The starting design was a 76-residue helical minibinder set against a bacterial putative pterin-4-alpha-carbinolamine dehydratase. All structures and binding effects described here were predicted; none were measured.

Target: MSEHALSQPAIHLALKHLPSWQYQNNFIVNSYRFKNFVQAFEFMGRVADYAEQQNHHPDWSNCYNKVDISLTTHELGGVSERDFKLATLIEDLYQQYYLTK

Starting design: SSFREESLRAAIRLARASRDPDLREMAKYLLAFLRGGVFLPGAFELYKRMSREAKEEIVRIFDEAEREARRRLASR

Predicted starting complex, target first:
Amino acid sequence: MSEHALSQPAIHLALKHLPSWQYQNNFIVNSYRFKNFVQAFEFMGRVADYAEQQNHHPDWSNCYNKVDISLTTHELGGVSERDFKLATLIEDLYQQYYLTK
Amino acid sequence: SSFREESLRAAIRLARASRDPDLREMAKYLLAFLRGGVFLPGAFELYKRMSREAKEEIVRIFDEAEREARRRLASR
Repeated sequence: MSEHALSQPAIHLALKHLPSWQYQNNFIVNSYRFKNFVQAFEFMGRVADYAEQQNHHPDWSNCYNKVDISLTTHELGGVSERDFKLATLIEDLYQQYYLTK
Repeated sequence: SSFREESLRAAIRLARASRDPDLREMAKYLLAFLRGGVFLPGAFELYKRMSREAKEEIVRIFDEAEREARRRLASR
């Protein structure tokens, strides 16, 4: 279990597994769009479940069918492996249930 | 901006009129979201325990709310 903030090179290496995510201002961030508001709402509820299970919670906002997510580990002063664990769960959730071609 | 607000206001009104008490309660959360920009955690807990029928009704409510919003904006 890692209890340290990652270096910027380590963050960029880890982001190769999450190509839609970016490192900005000491956060990793992404935006997700959905067919409609109800899907965005369902997604947020499922992410909230993951956040409770991991005891790690995102900064996020919602504008109708869009969900903006920002992750950092405040007690460590930066992005950590915990952020990448949650980001991976979130991305997998989106790809599995909400991605439209 | 105007479509989002009109749609959400219409959805709140329709949910308040529902015979399903869970939908009427959801209307309170939708109003809080309209005013504050974020959902309170109770909204997600309510949704999880709603019946399939109630969840289908929410979808119908938002579909109707969008139609009302489009009509309203088109009449300007």

The binder covered a hydrophobic patch formed by the target's helical residues Phe37, Val38, Phe41, Met44 and Gly45. It did so with Phe33 from helix 2, Phe39 from a loop, Ala43, Phe44 and Tyr47 from helix 3, and Val59 and Phe62 from helix 4. Polar contacts reached target Glu42, Asp49 and Tyr64.

Each design was compared with the parent sequence, meaning the best one up to that point. Residues belong to the binder unless marked as the target's.

## Design 1: Tyr47→Arg

Tyr47 lay against target Phe41 and Glu42 and hydrogen-bonded to the latter. With arginine there, predicted affinity was lower. No reliable pose emerged, but the chance of a salt bridge apparently did not make up for losing the ring.

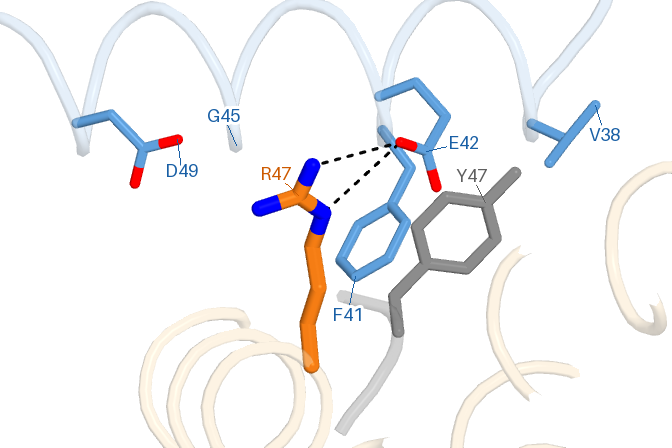
Tyr47→Arg, with the old side chain gray, the new one orange, and target residues including Phe41 and Glu42 blue. Dashes in these pictures mark polar contacts in a single prediction; the description keeps to bonds found in a majority of the models.

## Design 2: Tyr47→Lys

Lysine replaced the same tyrosine beside target Phe41 and Glu42. This design was predicted to bind far worse, and its placement was uncertain. Both results suggested that a flexible, charged chain was a poor substitute for a broad packing surface.

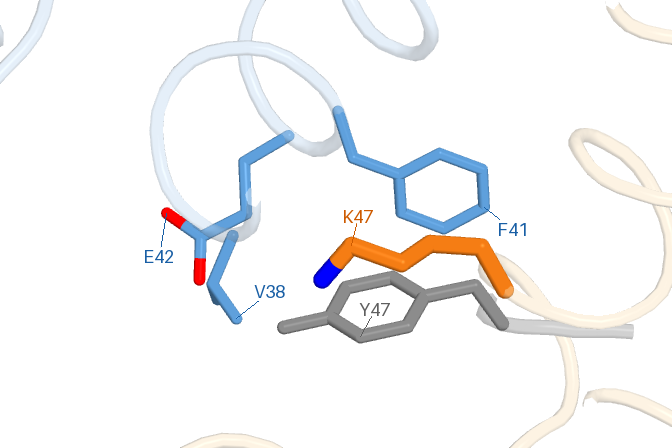
Tyr47→Lys beside target Val38, Phe41 and Glu42.

## Design 3: Phe33→Gly + Ala43→Gly + Tyr47→Phe + Lys48→Ser

Phe33 touched target Phe37 and Asn62, Ala43 and Tyr47 met target Phe41, and Lys48 formed a salt bridge with target Asp49. Predicted affinity was far lower after these substitutions. The complex could not be modelled dependably. Lost packing, lost polar bonds and helices loosened by glycine could all have contributed.

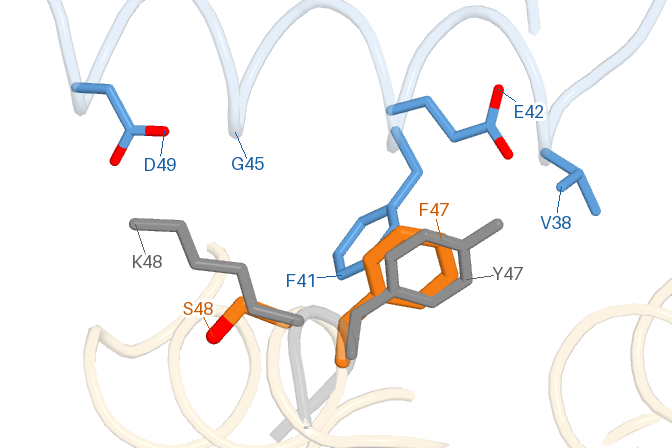
Tyr47→Phe + Lys48→Ser, overlaid on the parent's pose, near target Phe41, Glu42 and Asp49.

## Design 4: Phe39→Tyr

The loop residue Phe39 rested on target Phe37 and Phe41. Adding a hydroxyl gave lower predicted affinity. The binding geometry was unresolved, though burying a polar group among hydrophobic rings may have been costly.

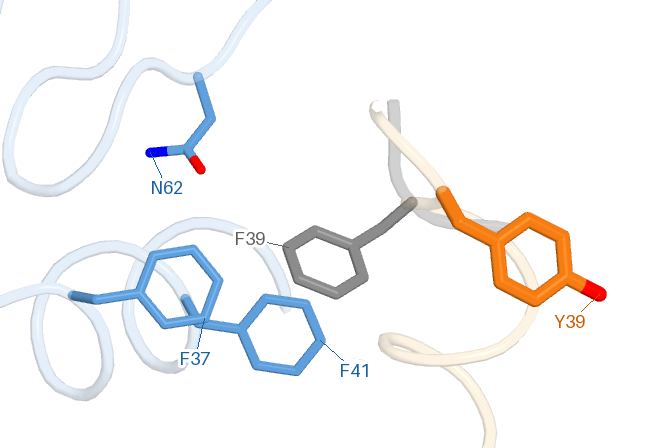
Phe39→Tyr with target Phe37, Phe41 and Asn62.

## Design 5: Phe62→Leu

Phe62 covered target Phe37 and Val38 from helix 4. The leucine version was predicted to bind far worse. It yielded no trustworthy pose, but leucine, although hydrophobic, probably could not fill the space the ring had occupied.

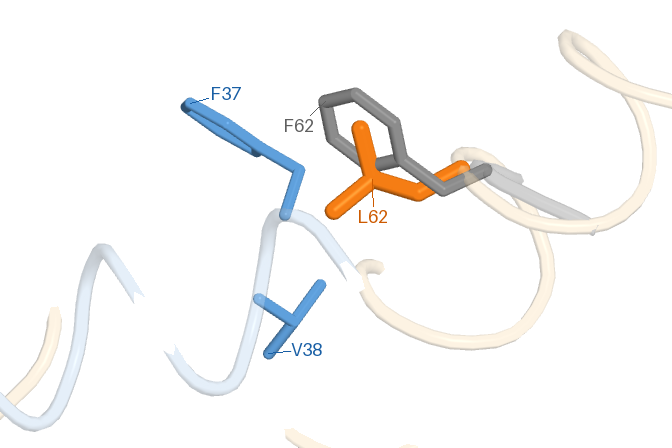
Phe62→Leu, overlaid on the parent's pose, beside target Phe37 and Val38.

## Design 6: Phe3→Leu + Phe33→Lys + Phe44→Tyr + Phe62→Tyr

Phe3 in helix 1 only grazed target Tyr64, whereas Phe33 and Phe62 pressed on target Phe37, and Phe44 lay across target Phe41, Met44 and Gly45. Together the substitutions left predicted affinity far lower, with no clear binding mode. Bringing a charge and hydroxyls onto the hydrophobic patch was a plausible cause, though no single substitution could be blamed.

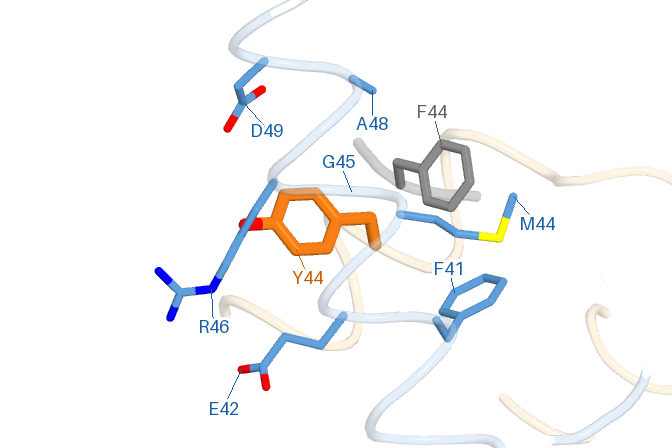
Phe44→Tyr among target residues including Phe41, Met44 and Gly45.

## Design 7: Ile58→Phe

Ile58 in helix 4 scarcely reached target Val38. With phenylalanine, predicted affinity was far higher. The ring settled against target Val38 and Phe41, probably filling a gap beside the patch. This design replaced the start as the parent sequence.

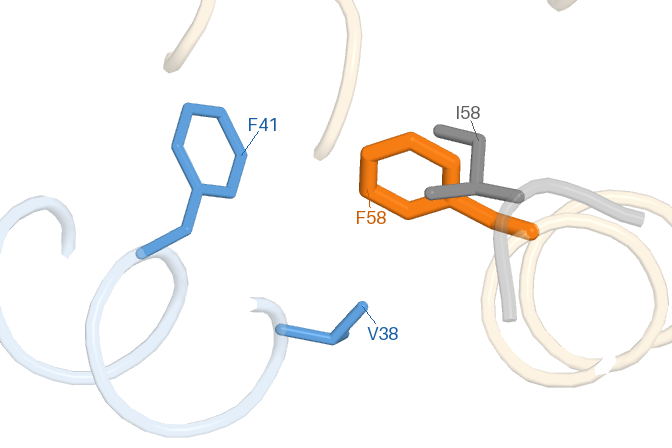
Ile58→Phe with target Val38 and Phe41.

## Design 8: Phe44→Leu

Phe44 spanned target Phe41, Met44 and Gly45. With leucine in its place, the binder was predicted to bind far worse. Leucine merely brushed target Gly45 and Asp49, and Phe39 lost contact with target Phe37. Glycine leaves a shallow hollow on a helix, which a flat ring likely covered better.

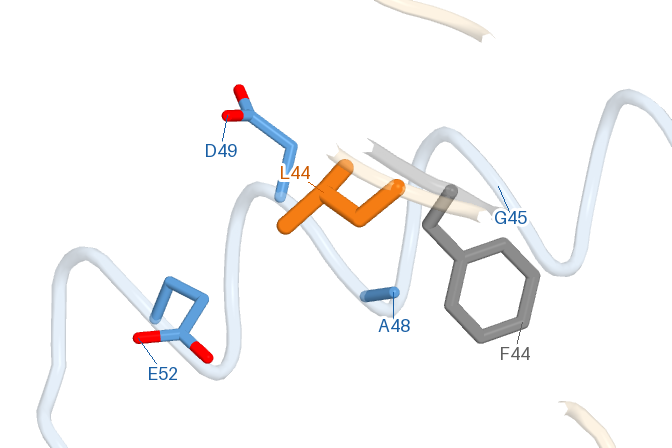
Phe44→Leu, with the parent overlaid on the new pose, near target Gly45, Ala48 and Asp49.

## Design 9: Phe33→Tyr

Phe33 sat against target Phe37 and Asn62, where the patch met a strand. The tyrosine design was predicted to bind better. The ring kept its packing and added hydrogen bonds to target Asn62 and the backbone of target Tyr64. The hydroxyl probably helped because polar partners lay within reach, and the substitution was carried forward.

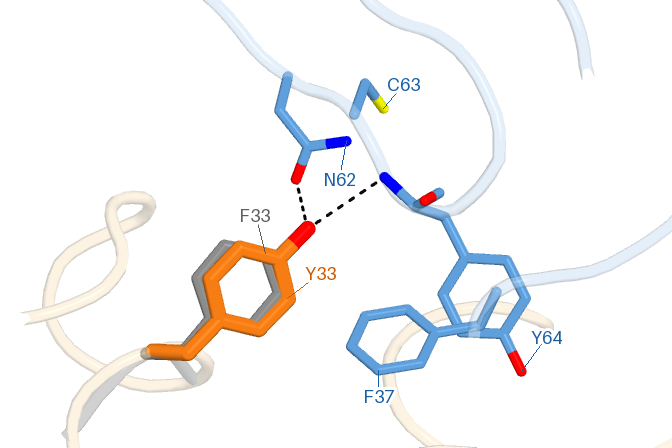
Phe33→Tyr beside target Phe37, Asn62 and Tyr64.

## Design 10: Tyr33→Val

Valine replaced the tyrosine that now linked target Phe37, Asn62 and Tyr64. Predicted affinity was far lower. Valine made no lasting contact with the target, presumably because it was too short.

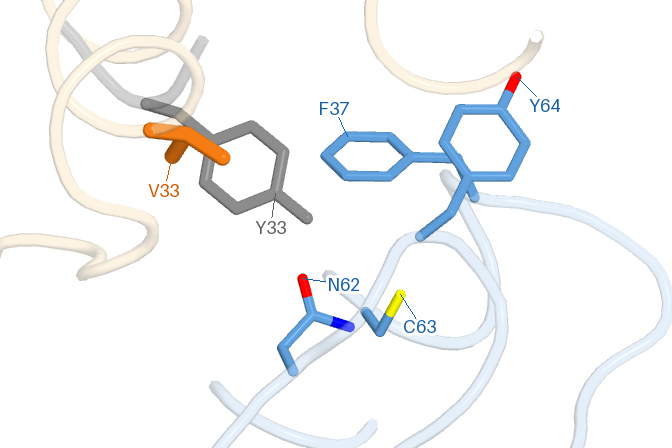
Tyr33→Val with target Phe37, Asn62 and Tyr64.

## Design 11: Tyr47→Leu

Tyr47, still against target Phe41 and Glu42, was exchanged for leucine. The result was lower predicted affinity. Leucine touched the same residues but could not form the hydrogen bond, and Leu8 lost contact with target Phe37. Taken with the arginine and lysine designs, this suggested that the site favored a ring and a hydrogen-bond donor together.

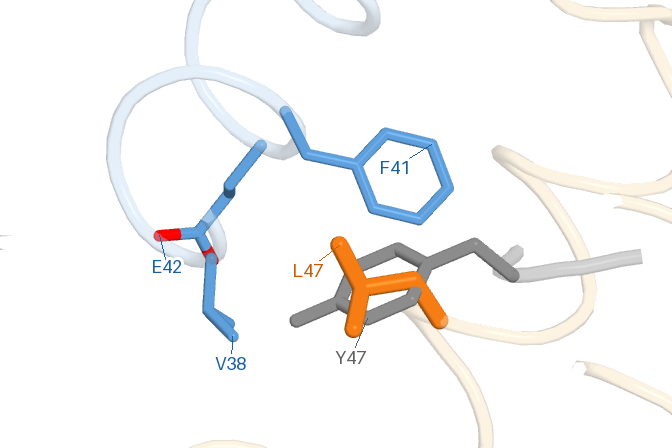
Tyr47→Leu near target Val38, Phe41 and Glu42.

## Design 12: Phe44→Ile

Isoleucine took the place of Phe44 over target Phe41, Met44 and Gly45. The design was predicted to bind far worse. The new side chain reached target Phe41 and Gly45 but missed target Met44, and Leu8 parted from target Phe37. As with leucine, hydrophobicity seemed insufficient without the ring's shape and reach.

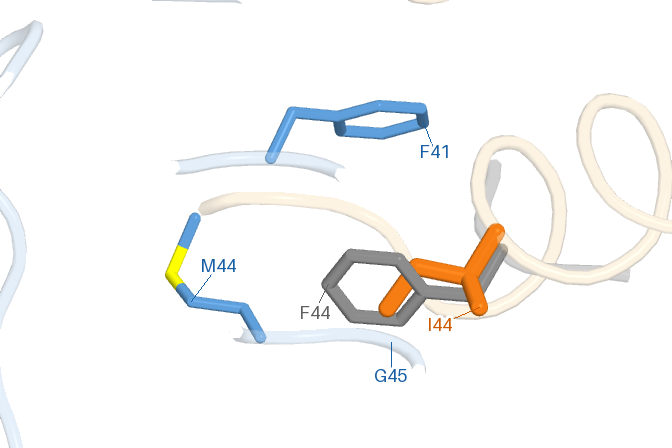
Phe44→Ile with target Phe41, Met44 and Gly45.

## Design 13: Arg4→Glu

Arg4 in helix 1 leaned on target Tyr64. Reversing its charge gave higher predicted affinity, and Glu4 entered the parent sequence. Glutamate leaned on the same residue, so the contacts did not explain the gain. It may simply have suited the start of a helix better than arginine did.

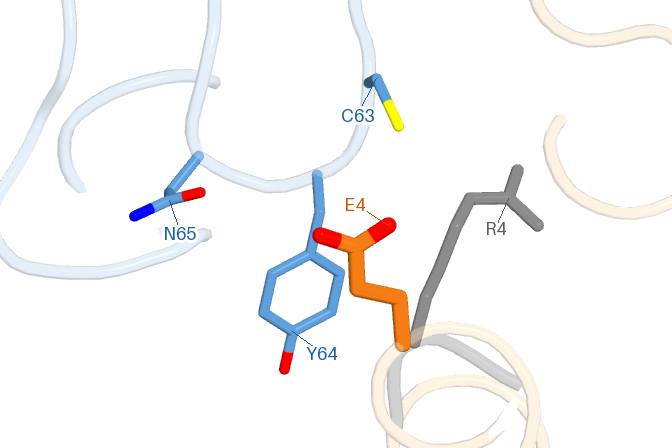
Arg4→Glu beside target Cys63, Tyr64 and Asn65.

## Design 14: Glu4→Trp + Tyr33→Ser + Phe39→Met + Phe62→Gln

Glu4 touched target Tyr64, while Tyr33, Phe39 and Phe62 surrounded target Phe37. Predicted affinity for this combination was far lower, and the binder could not be placed reliably. Stripping the rings from around target Phe37 was a likely cause, although the individual effects were inseparable.

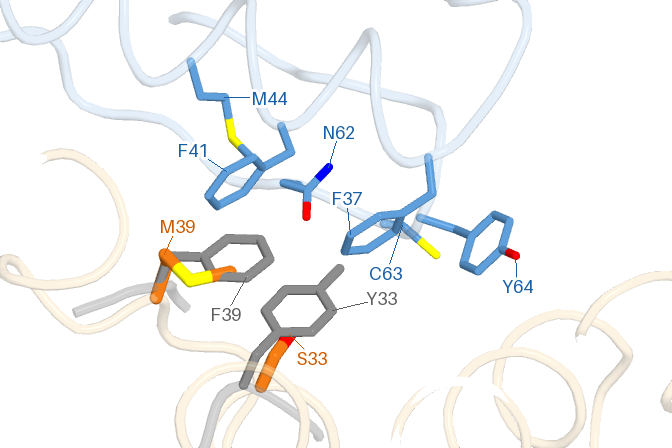
Tyr33→Ser + Phe39→Met, overlaid on the parent's pose, near target Phe37, Phe41 and Asn62.

## Design 15: Glu4→Pro + Ser7→Ala + Phe39→Ile + Phe58→Leu

Glu4 and Ser7 contacted target Tyr64, Phe39 met target Phe37 and Phe41, and Phe58 met target Val38 and Phe41. This design was predicted to bind better, and all four substitutions were kept.

Pro4, Ala7 and Ile39 retained their predecessors' partners, and Leu8 gained contact with target Tyr64. Leu58 held target Val38 but no longer reached target Phe41. A more hydrophobic face on helix 1 may have outweighed that loss, but the gain could be credited only to the set.

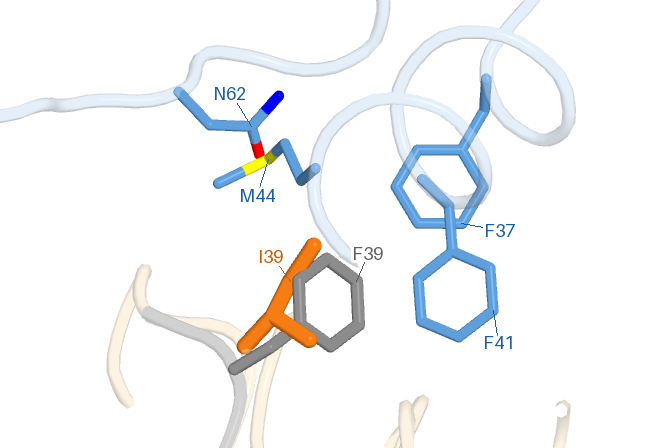
Phe39→Ile with target Phe37, Phe41, Met44 and Asn62.

## Design 16: Pro4→Arg + Ile39→Trp + Phe44→Ser + Leu58→Phe

In the parent sequence, Pro4 touched target Tyr64, Ile39 and Phe44 shared target Phe41, and Leu58 met target Val38. With these four replaced, predicted affinity was far lower.

Arg4 and Trp39 kept the earlier contacts, Phe58 reached target Phe41 again, and Phe3 settled on target Tyr64. Ser44, however, only skimmed target Phe41 and Gly45, and Met26 lost target Phe41. Removing Phe44 was a likely contributor, given the single substitutions there.

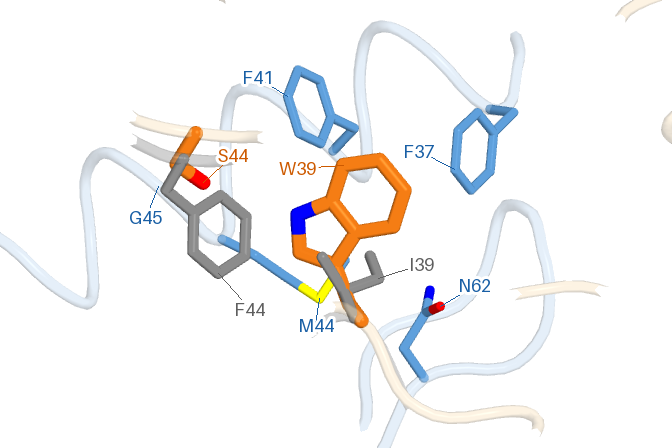
Ile39→Trp + Phe44→Ser near target Phe37, Phe41, Met44 and Gly45.

## Design 17: Glu66→Lys

Glu66 in helix 4 lay against target Tyr64 and hydrogen-bonded to it. The lysine design was predicted to bind far worse. Lysine, which cannot accept that bond, hardly met the tyrosine. Leu8 lost its packing and Tyr33 its hydrogen bond with target Tyr64, and Ile39 left target Phe37. New contacts from Phe3, Pro4 and Tyr33 to target Tyr64, Cys63 and the Asn62 backbone, respectively, apparently did not compensate.

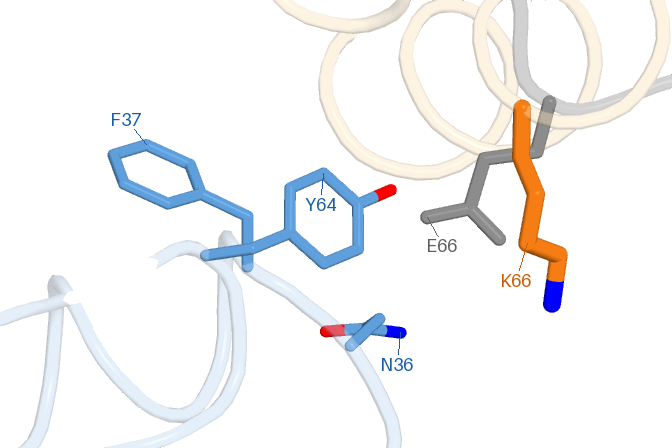
Glu66→Lys beside target Asn36, Phe37 and Tyr64.

## The final design and what the target favored

Design 15 was the best overall: SSFPEEALRAAIRLARASRDPDLREMAKYLLAYLRGGVILPGAFELYKRMSREAKEELVRIFDEAEREARRRLASR

It differed from the start by Arg4→Pro + Ser7→Ala + Phe33→Tyr + Phe39→Ile + Ile58→Leu. Its predicted affinity was far higher than the start's, and its interface was modelled with confidence.

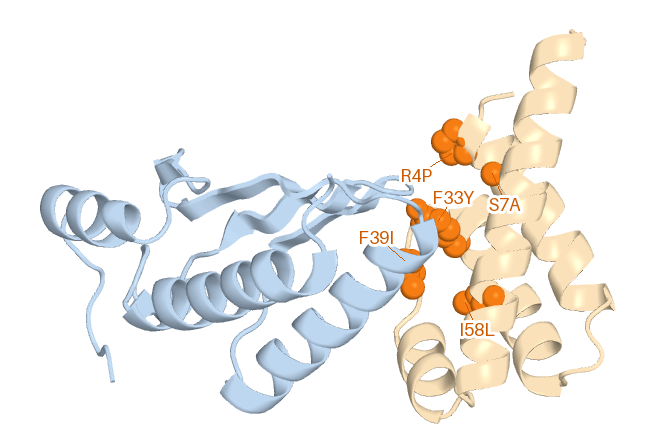
The final complex, with the target pale blue, the binder pale orange, and side chains that differ from the start as orange spheres.

The predictions favored aromatic cover for the target's hydrophobic patch, with Phe44 over target Phe41, Met44 and Gly45, and Phe62 over target Phe37 and Val38. Positions 39 and 58 accepted more than one hydrophobic shape: phenylalanine far outperformed isoleucine at 58, yet the best combination carried Ile39 and Leu58.

At the rim, the predictions favored side chains that both packed and hydrogen-bonded: Tyr33 at target Asn62 and the Tyr64 backbone, Tyr47 at target Glu42, and Glu66 at target Tyr64. The best design also set nonpolar Pro4, Ala7 and Leu8 against target Tyr64 and kept the salt bridge from Lys48 to target Asp49, though neither feature was tested alone.

The predictions disfavored aliphatic replacements for the rings at 33, 44, 47 and 62, positive charge at 47 or 66, and a hydroxyl on the ring at 39. Added polarity appeared to pay where the target offered a partner for it.